# Design review: a minibinder for molybdenum cofactor biosynthesis protein B

Target sequence: MGGGPSLTPAETPHGSAAPGLEAHRREATSQVATAVLTVSDTRTLETDRGGALAAELLSGAGHPIAWRRIVRDEPGEIGAAVEAALLDPAVRAVVVTGGTGVAPRDVTPESVEPLLERIVPGFGELFRALSYEEIGSAAILSRALAGLSRGKVVFVVPGSTGAVRLALERLVLPELGHLAAEAVKTR

Starting binder: MTIEEKQAKAEAFFQELVAETRAKLIAEGYSEEEREAILQYMRDVFDEHQKEVTAKLEAEEAAQ

In silico complex, binder last:
């Protein structure tokens, strides 16, 4: 589990149960059913290596995959799919991959951010800082974000397999259980 | 470029992103305590990642 302070604003530590009970509660929610949504004009479920890798990493860490879907780089399709995941009682988290560059059709961050009730500050900046070693200053062109909505957590990350692995291994998986627990508190 | 030079460039890039994050947190009304906690979390994650990167580069250098 990722240590240290959360990227979310600190919650008042009020009414905390004994440490053992609190740890058991976090372990019970450590299986966070996650939807994986790929944004691509060209990929299918068979060719979408980034989405497949995201699902593999999530399930390998013990998180059930609620579903995998692909939508085109269209704001309406992206927004509708994320909103469907937010309303789906089987889904506790959403990983959206693709459409995060600066090209005109890279509209995923703009399509998802309005659906978020609270932004996890620093997520995108940290992702870019971590990616610097692989892609140098081009990292400034890569967008990522995380946020909370309707009791659930949403991540938006770039679609390449390198970016998916980096984001999930260093940022998403270490914090997923904690952020999912925080999201329920903000409903 | 030496390992040390790569580390320095990555740190400089990280510091630019920290400054950007701090400015956003100030504009959004986060308290100084909240801002420093968030920035420290970023530092901790970055440092752990850089430790792994450095170990990989050192292993590659030793294999040449």
């Amino acid at each position: 589990m990722g240590g240290g302070p959360s990227l979310t604003p600190a919650e008042t530590p009020h009414g905390s149960a004994a440490p053992g009970l609190e740890a058991h509660r976090r372990e019970a929610t450590s299986q966070v059913a996650t939807a994986v949504l790929t944004v691509s004009d060209t990929r299918t479920l068979e060719t979408d290596r980034g989405g497949a890798l995201a699902a593999e990493l999530l399930s390998g860490a013990g998180h059930p995959i609620a579903w995998r879907r692909i939508v085109r780089d269209e704001p309406g399709e992206i927004g509708a799919a994320v909103e469907a995941a937010l309303l789906d009682p089987a889904v506790r988290a959403v990983v959206v991959t693709g459409g995060t560059g600066v090209a005109p059709r890279d509209v995923t961050p703009e399509s998802v951010e309005p659906l978020l009730e609270r932004i996890v500050p620093g997520f995108g900046e940290l992702f870019r800082a971590l990616s610097y070693e692989e892609i140098g200053s081009a990292a400034i062109l890569s967008r990522a974000l995380a946020g909370l909505s309707r009791g659930k957590v949403v991540f938006v990350v770039p679609g390449s397999t390198g970016a998916v692995r980096l984001a999930l291994e260093r940022l998403v998986l270490p914090e997923l259980g904690h952020l999912a627990a925080e999201a329920v508190k903000t409903r | 470029m030496t390992i040390e030079e790569k580390q320095a460039k990555a740190e400089a890039f990280f510091q630019e992103l920290v400054a950007e994050t701090r400015a956003k947190l100030i504009a959004e009304g986060y308290s100084e305590e909240e801002r420093e906690a968030i920035l420290q979390y970023m530092r901790d994650v970055f440092d752990e990642h850089q430790k792994e990167v450095t170990a990989k580069l050192e292993a590659e250098e030793a294999a040449q």

The site was mostly helical. Target residues Leu126, Ala129 and Leu130 formed a nonpolar patch beside Tyr132, bordered by Glu125, Arg128, Glu133 and Arg170, with Pro121 and Glu175 in loops. The 64-residue binder lay against this surface with two helices.

All structures and binding outcomes were computed rather than measured. Each candidate was built on the baseline, the best design up to that point, and compared with it.

## 1. Lys6Thr and Glu48Asp

Binder Lys6 grazed target Glu133, and binder Glu48 had a backbone hydrogen bond with target Arg170. With both replacements applied, binding was predicted to weaken sharply. No reliable pose emerged, leaving the cause unclear.

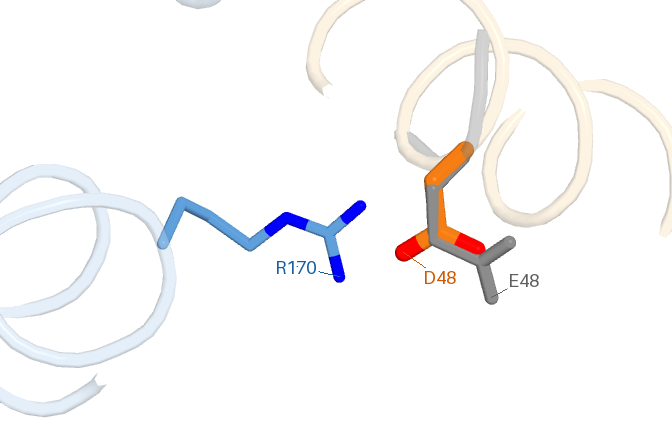
Glu48Asp overlaid on the earlier pose near target Arg170, with the old side chain gray, the new one orange and the target blue. These views use one predicted model apiece and draw its polar contacts as dashes; the description keeps to bonds found in a majority of the models.

## 2. Leu25Tyr and Tyr30Ile

Binder Leu25, in helix 1, and Tyr30, in the following loop, both rested against target Pro121. The computed outcome was strongly negative for binding. The binder could not be placed confidently; the reshaped pair may have fitted the rigid proline poorly.

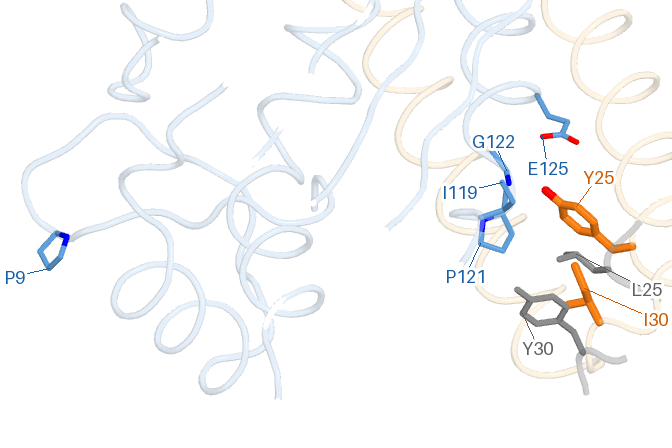
Leu25Tyr and Tyr30Ile near target Pro121 and Gly122.

## 3. Thr21Met and Ile38Phe

Binder Thr21 touched target Glu125, while Ile38 in binder helix 2 met target Pro121. Predicted association was heavily disfavored relative to the baseline. No dependable pose resulted. Both replacements added bulk, so crowding was a possible cause.

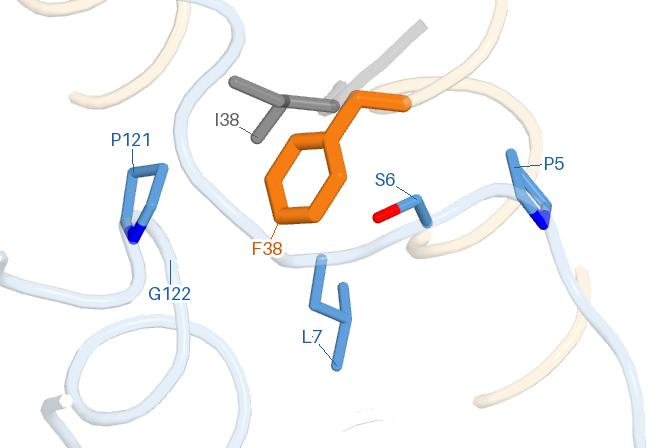
Ile38Phe near target Leu7, Pro121 and Gly122.

## 4. Lys6Asn and Phe14Met

In binder helix 1, Lys6 brushed target Glu133 and Phe14 covered target Ala129. Modelled affinity fell steeply, and the pose was uncertain. Losing a ring over the small alanine, or a positive charge near the glutamate, could have contributed.

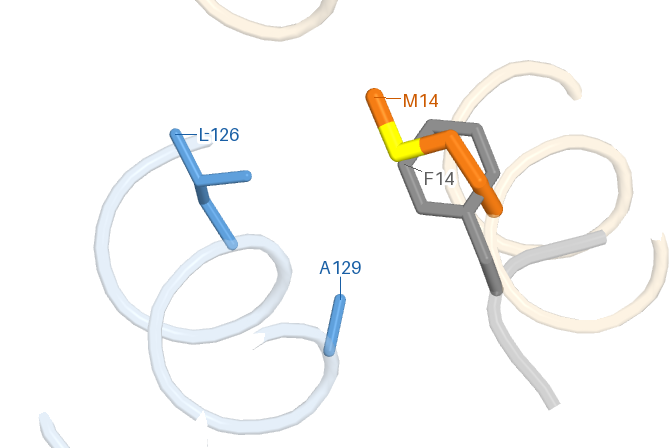
Phe14Met near target Leu126 and Ala129.

## 5. Val45Leu and Gln50Asp

Binder Val45 sat against target Leu126 and Leu130, and binder Gln50 hydrogen-bonded to target Glu133. With these replacements, binding was expected to weaken greatly. There was no trustworthy pose, but aspartate may have repelled Glu133, or leucine may have crowded the patch.

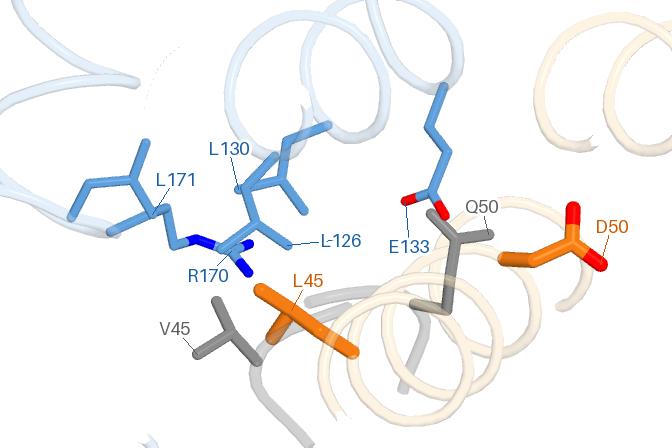
Val45Leu and Gln50Asp near target Leu126, Leu130 and Glu133.

## 6. Glu16Met

Glu16, in binder helix 1, had no steady target contact. The computed outcome was positive for binding, and this candidate became the baseline.

Met16 also lacked a steady partner, and binder Tyr30 left target Pro121, so the contacts did not explain the gain. Methionine suits helices, and shedding a negative charge might have helped near a partly acidic site.

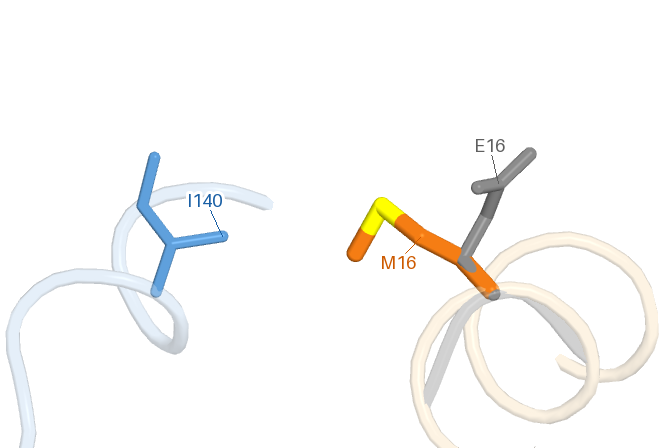
Glu16Met with target Ile140.

## 7. Lys24Arg

Binder Lys24 formed a salt bridge with target Glu125. Predicted association was on par with the baseline, so lysine stayed.

Arginine kept the bridge, suggesting that either positive side chain served. Binder Tyr30 regained target Pro121 and binder His49 hydrogen-bonded to target Arg170, without evident benefit.

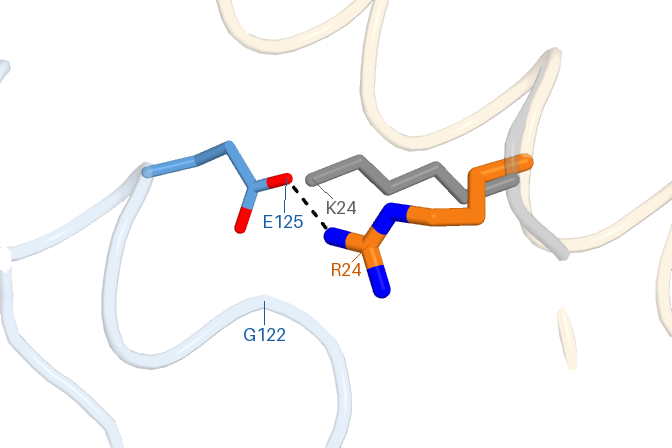
Lys24Arg near target Gly122 and Glu125.

## 8. Thr21Arg and Phe46Glu

Binder Thr21 contacted target Glu125, and Phe46 in binder helix 2 lay over target Ala129. Expected affinity dropped far below the baseline, with no credible pose. Arginine may have been too large at position 21, or glutamate unsuited to a nonpolar patch beside target Glu133.

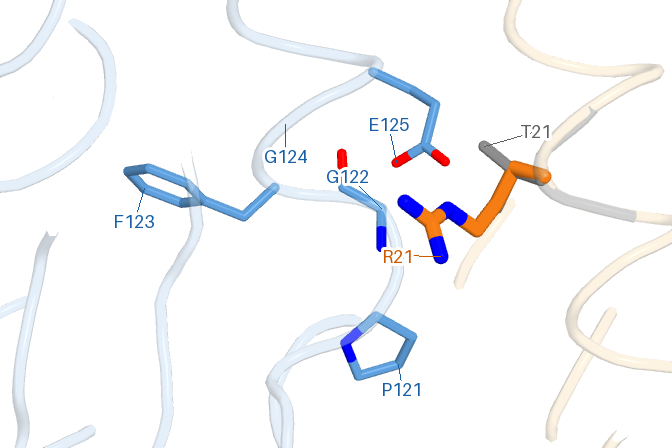
Thr21Arg overlaid on the earlier pose near target Gly122 and Glu125.

## 9. Phe46Ala

This replacement removed only the binder ring covering target Ala129. Binding was predicted to weaken.

Ala46 scarcely reached target Leu126 and Leu130, and binder Phe13 lost target Ala139. New contacts from binder Tyr30 and His49 did not compensate. Position 46 probably needed a side chain long enough to reach the patch.

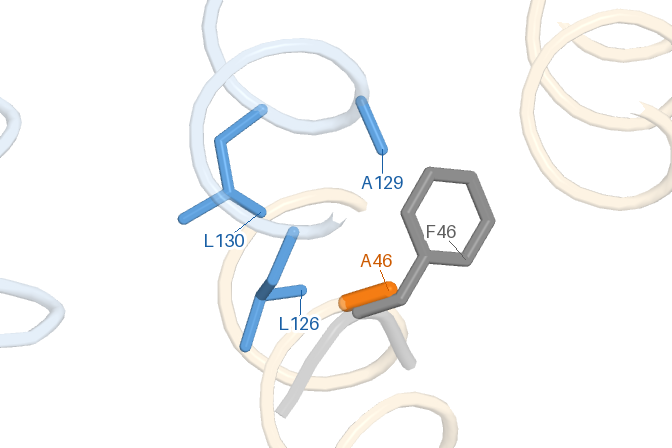
Phe46Ala near target Leu126, Ala129 and Leu130.

## 10. Phe13Gln and Val45Trp

Binder Phe13 nestled among target Ala129, Tyr132, Ala139 and Ile140, while binder Val45 met target Leu126 and Leu130. The computed effect on binding was strongly negative, and no pose was convincing. A polar amide in nonpolar surroundings and an oversized tryptophan were both plausible causes.

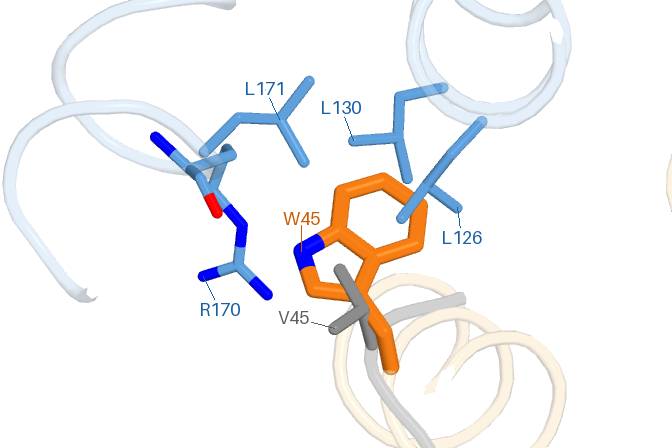
Val45Trp overlaid on the earlier pose near target Leu126 and Leu130.

## 11. Thr21Val and Gln50Ser

Binder Thr21 leaned on target Glu125, and binder Gln50 both touched and hydrogen-bonded to target Glu133. Predicted association was favored over the baseline, and both replacements were carried forward.

Val21 contacted target Gly122 as well as Glu125. Ser50 kept a hydrogen bond to Glu133 and added one involving the backbone. Binder Ala10 and Phe46 also reached Glu133, and binder His49 hydrogen-bonded to target Glu134, although binder Phe13 lost target Ala139. Valine offers threonine's shape without the hydroxyl, and the shorter serine may have let the helices settle closer; their contributions were not separated.

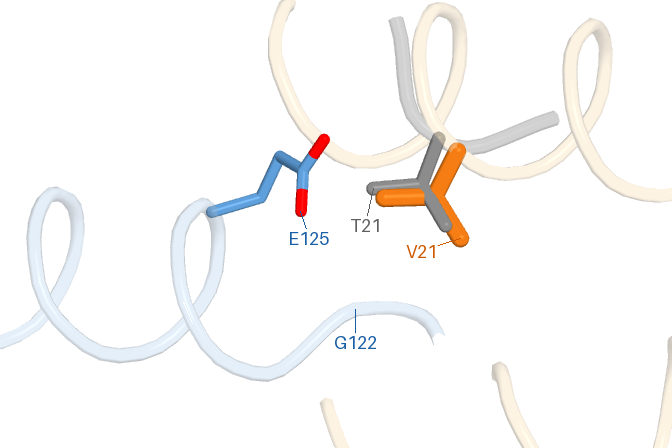
Thr21Val near target Gly122 and Glu125.

## 12. Glu20Lys and Asp44Asn

Binder Glu20 sat near the like-charged target Glu125, while binder Asp44 had no steady partner. Modelled affinity was maintained, and the baseline stood.

Lys20 lay near target Arg128, and Asn44 remained unengaged. The charge reversal apparently exchanged one repulsion for another.

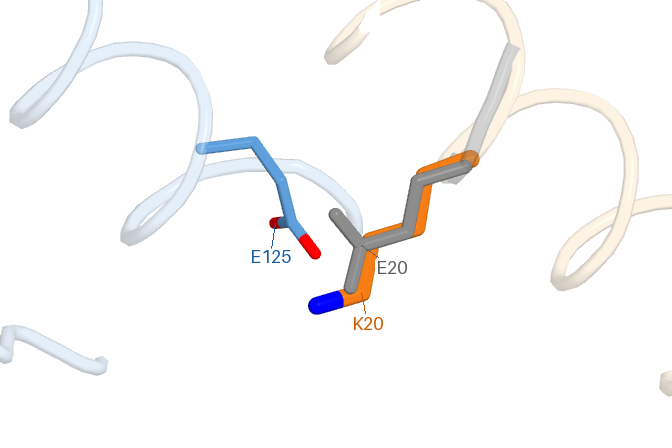
Glu20Lys with target Glu125.

## 13. Met1Glu and Leu17Met

The binder's terminal Met1 made no lasting contact, while its Leu17 touched target Glu125, Arg128 and Ala129. With both replaced, binding was predicted to strengthen, and this became the baseline.

Glu1 stayed free, and Met17 retained Glu125 and Ala129. Binder His49 and Ser50 lost backbone-mediated hydrogen bonds with target Leu130 and Glu133, respectively. Flexible methionine may have fitted more comfortably, but the contacts offered no clear explanation.

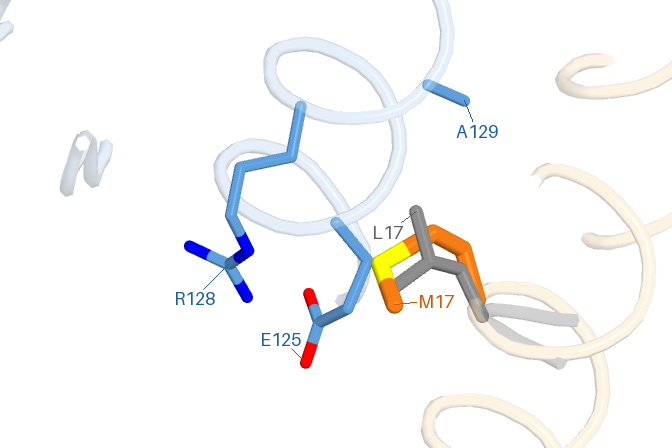
Leu17Met near target Glu125, Arg128 and Ala129, with the old binder overlaid on the new pose.

## 14. Phe13Met and Glu48Gln

Binder Phe13 contacted target Arg128, Ala129, Tyr132 and Ile140, and binder Glu48 by now formed a salt bridge with target Arg170. The computed result was much poorer binding.

Met13 kept only Tyr132 and Ile140, and Gln48 had no steady contact. Binder Ala10 lost target Tyr132, though binder His49 recovered its bond to the target Leu130 backbone. Losing the broad ring, the charge pair or both likely caused the decline.

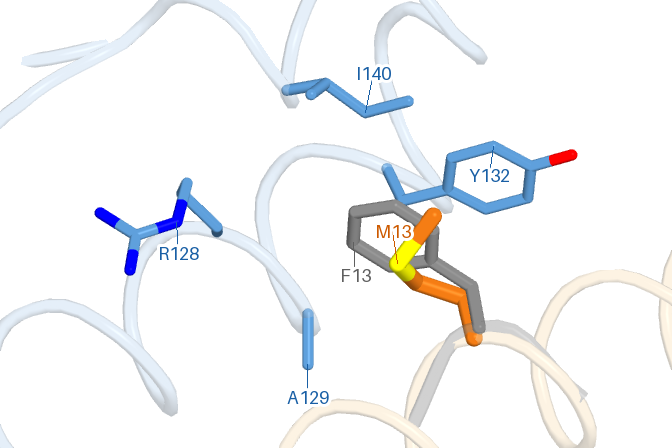
Phe13Met near target Arg128, Ala129, Tyr132 and Ile140.

## 15. Phe14Val and Asp44Tyr

Binder Phe14 rested on target Ala129, and binder Asp44 had no regular contact. Predicted association was disfavored relative to the baseline.

Val14 still touched Ala129 and Tyr44 reached target Pro13, but the pose shifted and binder Glu48 lost its bridge to target Arg170. Either size change could have displaced the helices.

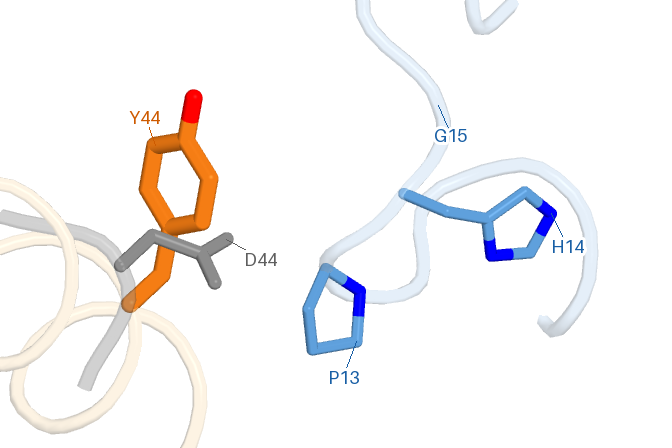
Asp44Tyr near target Pro13, His14 and Gly15.

## 16. Phe46Arg

Binder Phe46 lay against target Ala129, Leu130 and Glu133. Expected affinity held about level, and phenylalanine was retained.

Arg46 touched only Leu130. The binder also lost its Glu48 salt bridge, its Phe14 contact with target Ala129 and its His49 contact with target Glu133. Arginine's long stem may have supplied packing that alanine could not, with a charge suited to the nearby glutamate, though the contacts alone did not explain the tie.

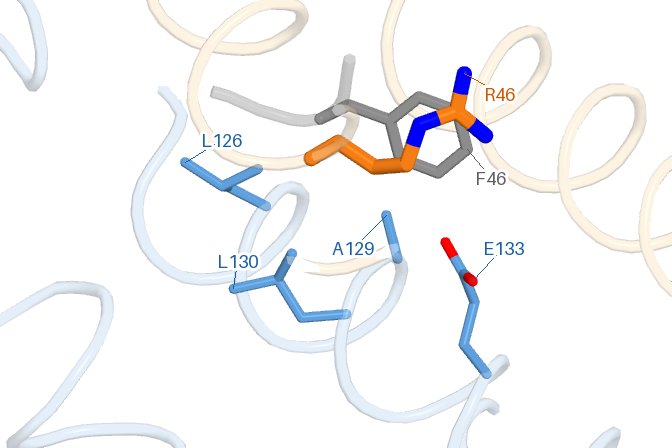
Phe46Arg near target Ala129, Leu130 and Glu133.

## The resulting design and the target's preferences

Candidate 13 was the best overall, carrying Met1Glu, Glu16Met, Leu17Met, Thr21Val and Gln50Ser. It was predicted to bind far better than the start, with a confidently modelled interface.

Final binder: ETIEEKQAKAEAFFQMMVAEVRAKLIAEGYSEEEREAILQYMRDVFDEHSKEVTAKLEAEEAAQ

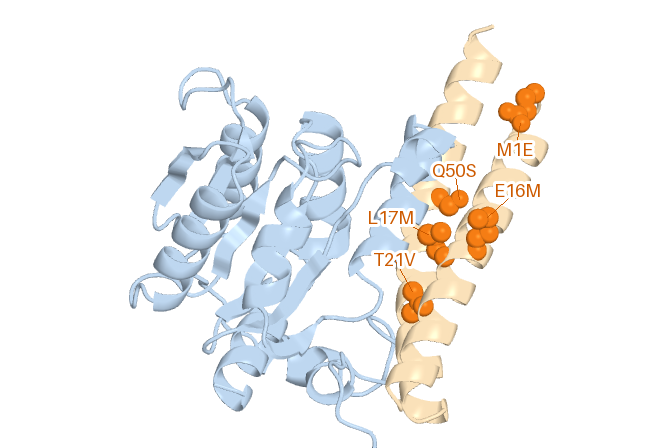
The final complex, with the target pale blue, the binder pale orange and side chains that differ from the start as orange spheres.

The predictions favored a nonpolar binder face over target Leu126, Ala129, Leu130 and Tyr132. On the binder, this meant aromatic rings at 13 and 14, methionine at 17 and 42, compact valine at 45, and a large side chain at 46, where arginine matched phenylalanine.

Around that face, the favored design placed valine at 21 against target Gly122, a positive charge at 24 by target Glu125, and a small neutral hydrogen-bonding residue at 50 by target Glu133. Binder Glu48 and Glu52 paired with target Arg170, while binder Tyr41 and His49 hydrogen-bonded to target Glu175 and Glu134, respectively. Binder positions 41, 42, 49 and 52 were never varied.

The predictions disfavored alanine at binder position 46. On the less certain evidence of paired replacements, they also argued against added bulk at 21, 38 or 45, acids at 46 or 50, reshaping 25 and 30, and giving up Phe13, Phe14 or Glu48.